Refining a minibinder against a DDE domain protein

The target is a DDE domain-containing protein from unclassified Candidatus Bathyarchaeota. Its binding site is a largely hydrophobic surface of strands and loops, flanked by helices and edged with charged residues.

Target sequence: MPCSHEAVRLWVKKLGQVTVNVEAKHRRMVAVDETKVKADEWCYVWAAMDVDTREPLAVWVSWQRNILHAEAFLRRVLETCTNKPVILVDEGPWYPEALQALGLGWVHRTFGERNRVERWFRP

The starting design is a three-helix minibinder of 80 residues: DEDEEFKEYIELMKSRVEELKKKVEKNGGDDEELKEIVELFESGVKYLERARKGGEDIDELFSALKVLMIFLLFAERLVQ

All structures and binding effects described here come from computation rather than experiment.

At the start, the binder's third helix lies across the target's strands, its second helix meets target Trp11 and Leu15, and its first helix sits beside target Phe121. Each step edits the baseline, meaning the best binder design so far, and its edits carry forward only if they improve on that baseline.

1. Changing Asp59 to Glu and Leu72 to Ala is expected to hurt binding. Both sit on the third helix, where Asp59 forms a salt bridge with target Arg116 and Leu72 rests against target Phe121. Neither replacement keeps a lasting contact: glutamate has the same charge but misses the bridge, and alanine is probably too short to reach the ring.

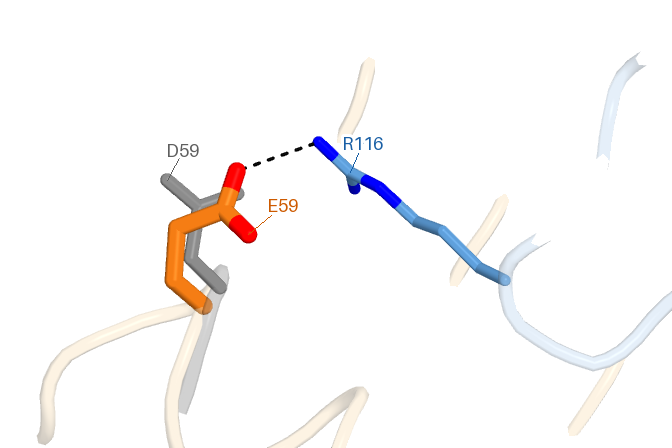
Asp59 to Glu near target Arg116, with the old side chain gray, the new one orange and the target blue. The close-ups each come from a single predicted structure, whose polar contacts are dashed; the description keeps to bonds found in a majority of the models.

2. With Glu8 to Gln and Leu68 to Val, predicted affinity falls. Glu8, on the first helix, only grazes target Arg122, so glutamine gives up little. On the third helix, Val68 still touches target Trp11, but the binder's second helix loses contacts with target Ala7, Trp11 and Leu15. Leucine's shape may help seat that neighboring helix.

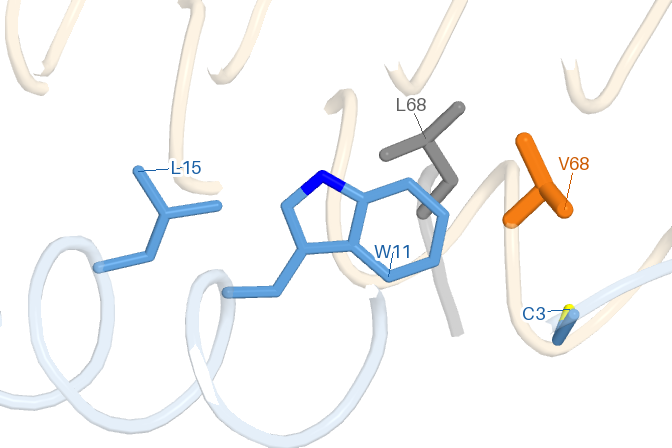
Leu68 to Val, with target Cys3, Trp11 and Leu15.

3. Glu2 to Asp and Glu56 to Asp leave predicted affinity about the same, so neither is kept. At the start of the first helix, residue 2 switches its salt bridge from target Arg116 to Arg114. In the loop before the third helix, the shorter Asp56 drops a hydrogen bond to target Ser4, with no evident net cost.

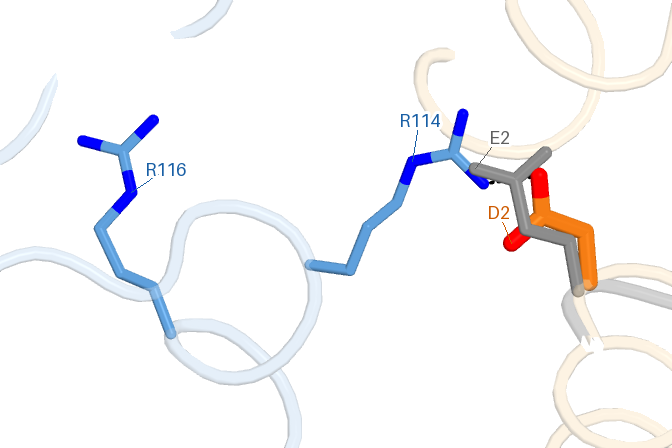
Glu2 to Asp, with target Arg114 and Arg116.

4. The design with Leu40 to Ile and Arg77 to Lys is expected to be a stronger binder, and becomes the baseline. On the second helix, Ile40 stays against target Leu10, Lys14 and Leu15 but leaves Trp11. Near the end of the third, Lys77 preserves arginine's salt bridge to target Glu55 and its contacts with Val20 and Pro56. Binder Phe71 also reaches target Val45. The fit may be subtly better, but the contacts offer no clear explanation.

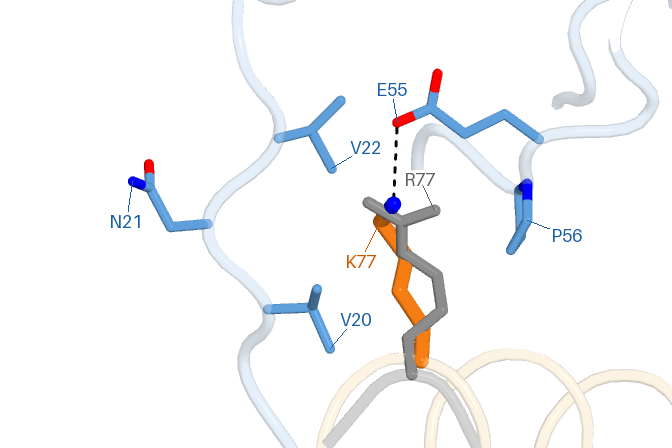
Arg77 to Lys, with target Val20, Glu55 and Pro56.

5. Tyr9 to Leu and Met69 to Val make little difference to predicted binding, and the baseline stands. Leu9, on the first helix, touches target Val117 and Phe121 as tyrosine does. Val69, on the third, keeps Phe121 but loses Val117, which binder Leu65 picks up, perhaps in compensation. Binder Asp59 also loses its salt bridge, hinting that the bridge alone does not explain step 1.

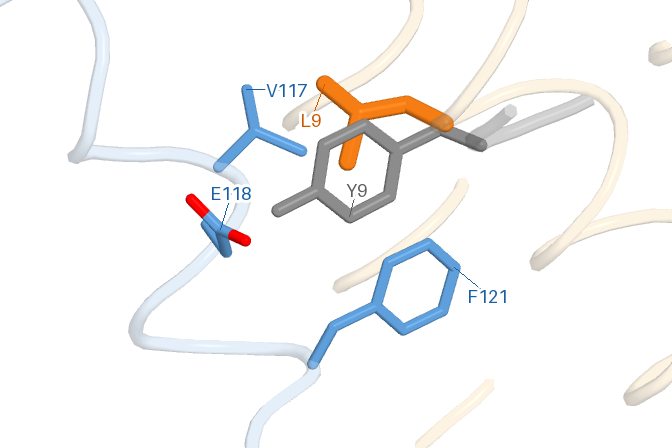
Tyr9 to Leu, with target Val117, Glu118 and Phe121.

6. Tyr47 to Lys and Leu68 to Ile are expected to give a weaker binder. Tyr47, on the second helix, hydrogen-bonds to the backbone of target Ser4 and lies against Ala7 and Trp11, whereas lysine retains only Ala7. Ile68 still meets Trp11, but binder Phe71 loses target Val12 and Val45. New backbone hydrogen bonds from binder Glu56 to the target apparently do not make up the difference.

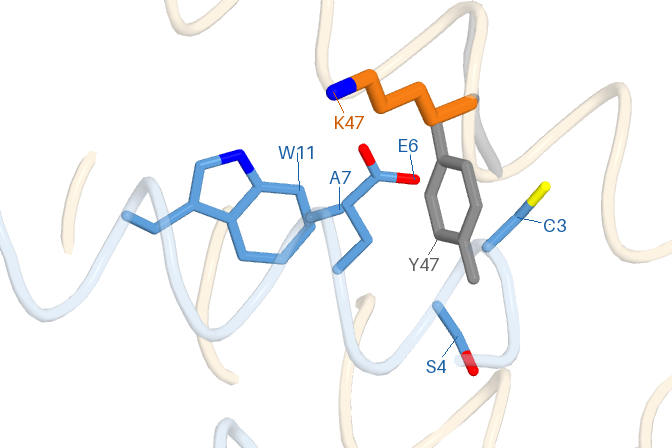
Tyr47 to Lys, with target Ser4, Ala7 and Trp11.

7. After Arg16 to Gln and Phe41 to Ile, predicted affinity falls. Gln16 maintains the first helix's contact with target Phe121. On the second helix, Ile41 cannot reach target Leu15 as phenylalanine does, and binder Ile37 and Ile40 lose it too. The breakup of this hydrophobic cluster is the likelier cause.

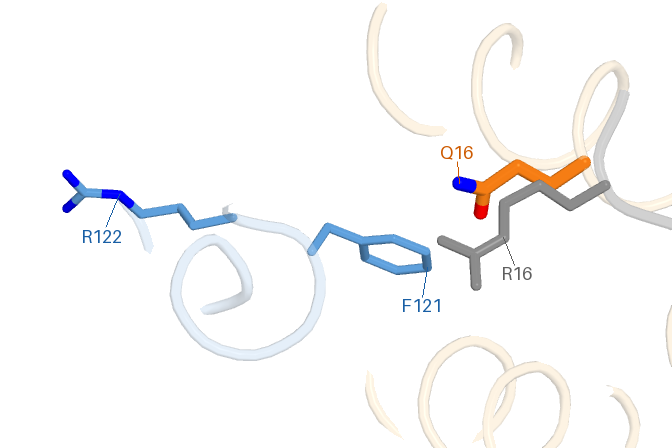
Arg16 to Gln, with target Phe121 and Arg122.

8. Phe71 to Tyr and Leu78 to Val, both on the third helix, are expected to hurt. Val78 retains target Val18 and Val20. Tyr71 remains among target Val12, Leu15, Gly16 and Val59 but loses Trp11 and Val45. Its added hydroxyl may be costly to bury in such a nonpolar pocket.

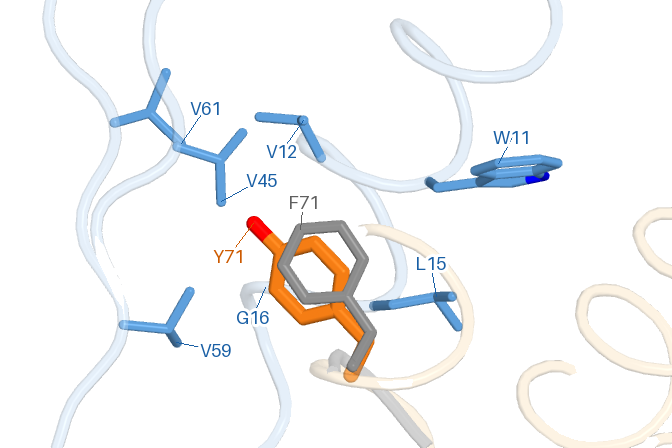
Phe71 to Tyr, with target Trp11, Val12, Leu15, Val45 and Val59.

9. With Glu2 to Asp and Tyr47 to Val, predicted affinity rises, and both edits join the baseline. Asp2 keeps the salt bridge to target Arg116. Val47 gives up target Ser4 and Trp11, keeps Ala7 and gains Cys3. Binder Glu56 now touches target Pro2 and hydrogen-bonds to the backbone of Cys3 and Ser4. Removing the bulky ring may let this loop settle closer. The same bonds appear in step 6, however, so they do not guarantee a gain.

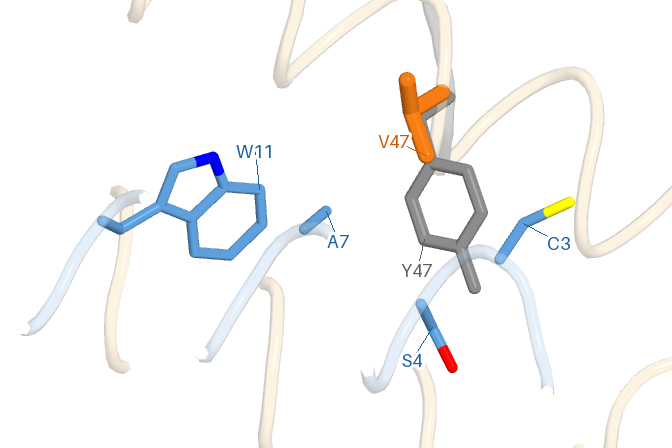
Tyr47 to Val, with target Cys3, Ser4, Ala7 and Trp11.

10. The design carrying Asp2 to Glu and Glu56 to Val is expected to be a weaker binder. Glu2 does not hold the bridge to target Arg116. Val56 merely brushes target Pro2, and its side chain cannot form the hydrogen bonds to Cys3 and Ser4. Glutamate probably suits this spot because the first turn of a helix exposes backbone NH groups that welcome a carboxylate.

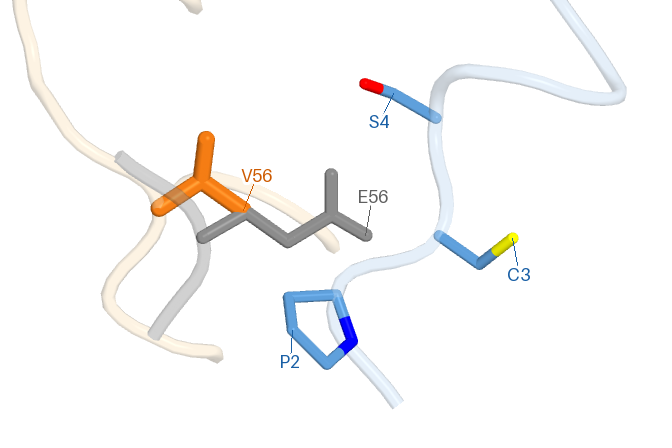
Glu56 to Val, with target Pro2, Cys3 and Ser4.

11. Lys66 to Arg and Leu72 to Tyr leave predicted affinity essentially unchanged and are not retained. Midway along the third helix, Arg66 stays against target Thr35 and Val117 but loses lysine's salt bridge to Asp33 and hydrogen bond to Thr35. Tyr72 still meets target Phe121. A new bridge from binder Asp2 to target Arg114 may offset some of the loss.

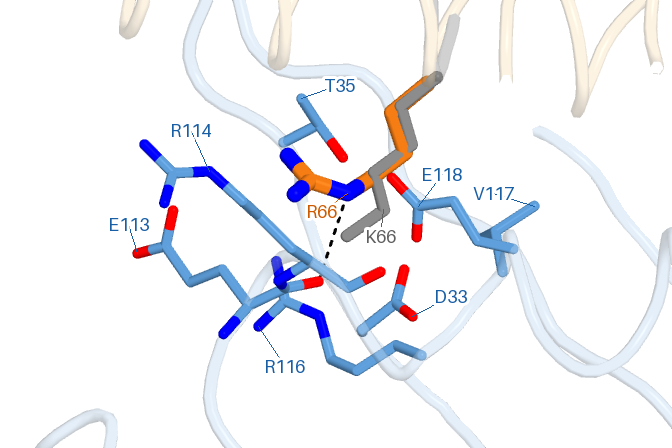
Lys66 to Arg, with target Asp33, Thr35, Arg116 and Val117.

12. Glu56 to Lys and Leu68 to Phe are expected to give a far weaker binder. Lysine reverses the loop residue's charge and loses its hydrogen bonds, only skimming target Cys3. Phe68 touches target Trp11, but binder Ala64 no longer does, and binder Val47 leaves Cys3. A lost polar anchor and crowding near the tryptophan may both contribute.

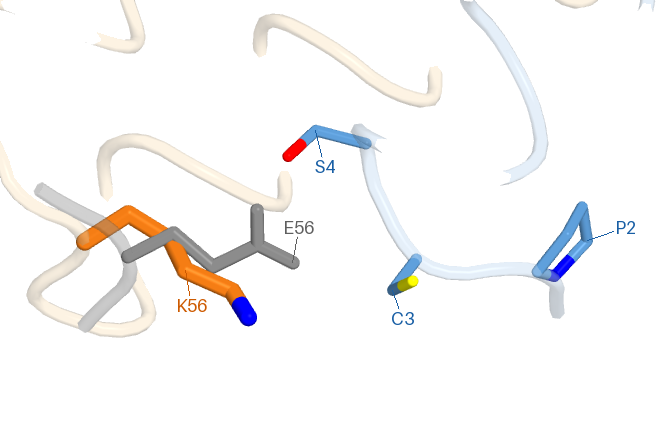
Glu56 to Lys, with target Pro2, Cys3 and Ser4.

13. With Phe41 to Glu and Leu73 to Phe, predicted affinity falls. On the third helix, Phe73 keeps target Pro56 and Trp120 while trading Phe121 for Met49. The charged Glu41 has no stable partner on the target, and binder Ile37 and Ile40 again lose target Leu15. The resemblance to step 7 suggests that Phe41 supports the whole cluster.

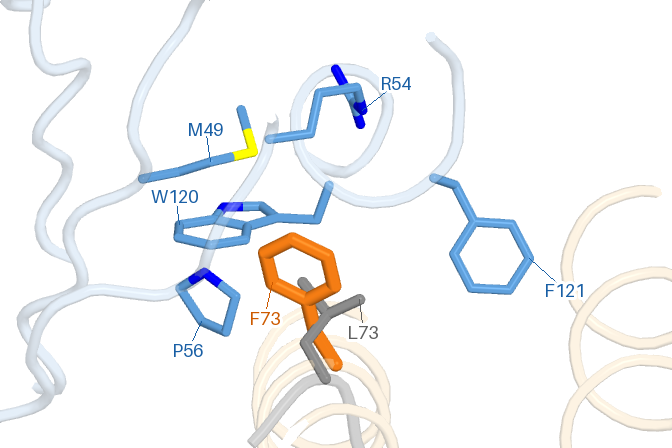
Leu73 to Phe, with target Met49, Pro56, Trp120 and Phe121.

14. Glu5 to Pro and Glu56 to Arg are expected to hurt. Residue 5 has no regular target contact in either form, although proline could disturb the first helix. Arg56 makes only glancing contact with target Pro2, Ser4 and His5. Like valine and lysine, it lacks a side chain that can accept hydrogen bonds from the target's backbone.

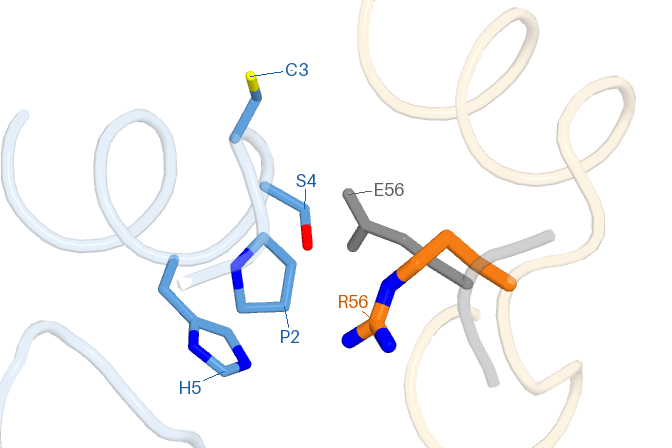
Glu56 to Arg, with target Pro2, Cys3, Ser4 and His5.

15. Asp2 to Ile and Ile70 to Val are expected to be about neutral, so the baseline stays. Ile2 gives up the bridge to target Arg116, and binder Asp59 and Lys66 lose their bridges as well. On the third helix, Val70 keeps target Ala47 and adds Val59 and Val117. Either the new packing compensates or these charge pairs contribute little.

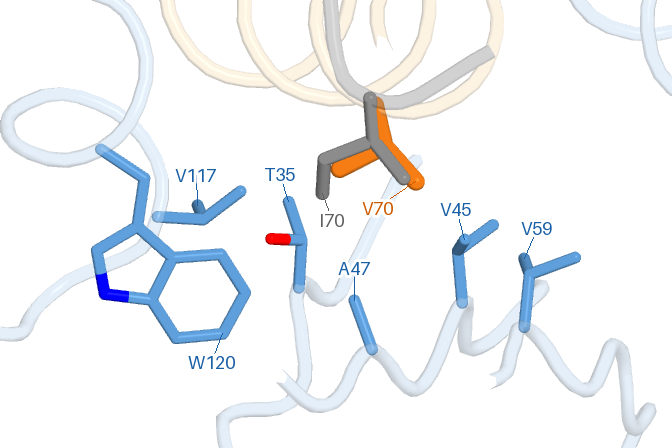
Ile70 to Val, with target Ala47, Val59 and Val117.

16. After Met13 to Ile and Ala64 to Lys, predicted affinity is about level, and neither edit is kept. Ile13, on the first helix, still meets target Phe121. Lys64, on the third, retains target Trp11, reaches Val8 and hydrogen-bonds to Ser4 and His5. Meanwhile binder Val47 loses target Cys3 and binder Glu56 loses target Pro2, so gains and losses may cancel.

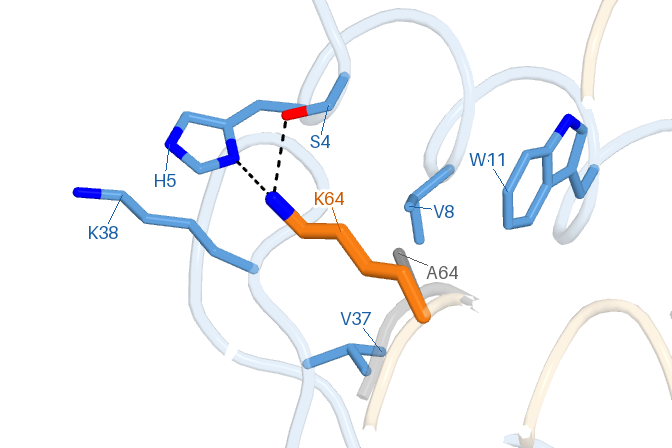
Ala64 to Lys, with target Ser4, His5, Val8 and Trp11.

The best design overall is the baseline from step 9, which carries Glu2 to Asp, Leu40 to Ile, Tyr47 to Val and Arg77 to Lys. It is expected to be a far stronger binder than the starting design, and its interface is modelled with confidence.

Final sequence: DDDEEFKEYIELMKSRVEELKKKVEKNGGDDEELKEIVEIFESGVKVLERARKGGEDIDELFSALKVLMIFLLFAEKLVQ

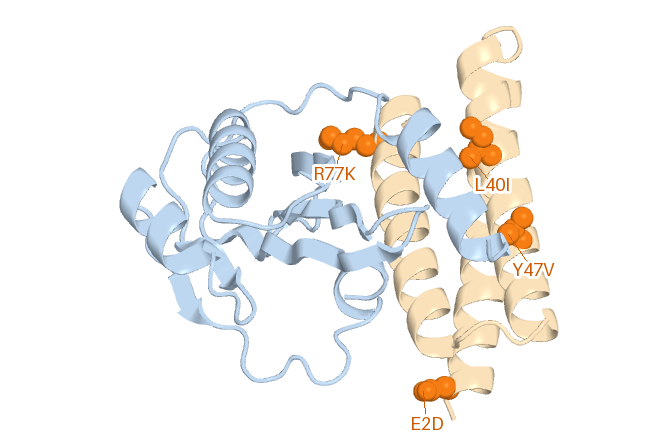
The final complex, with the target pale blue, the binder pale orange and the side chains that differ from the start as orange spheres.

Against this target, the predictions favor a broad hydrophobic face on the third helix. Binder Val67, Ile70 and Phe74 cover the target's strands, Leu68 and Phe71 meet target Trp11, and Met69, Leu72 and Leu73 gather at target Phe121. On the second helix, they favor Phe41 with Ile37 and Ile40 around target Leu15, and a small nonpolar side chain at position 47. At the edges, they favor binder Glu56 accepting hydrogen bonds from target Cys3 and Ser4, and binder Lys77 pairing with target Glu55. Binder positions 2, 9, 13, 64, 66, 69 and 70 appear more tolerant.

Because the edits come in pairs, each single-residue preference is an inference. The best-supported warnings are against a positive or nonpolar residue at binder position 56, replacing Phe41, and exchanging Leu68 for a beta-branched or aromatic side chain. More tentatively, the predictions also favor keeping a hydroxyl off the ring at 71 and keeping residue 72 large enough to reach target Phe121.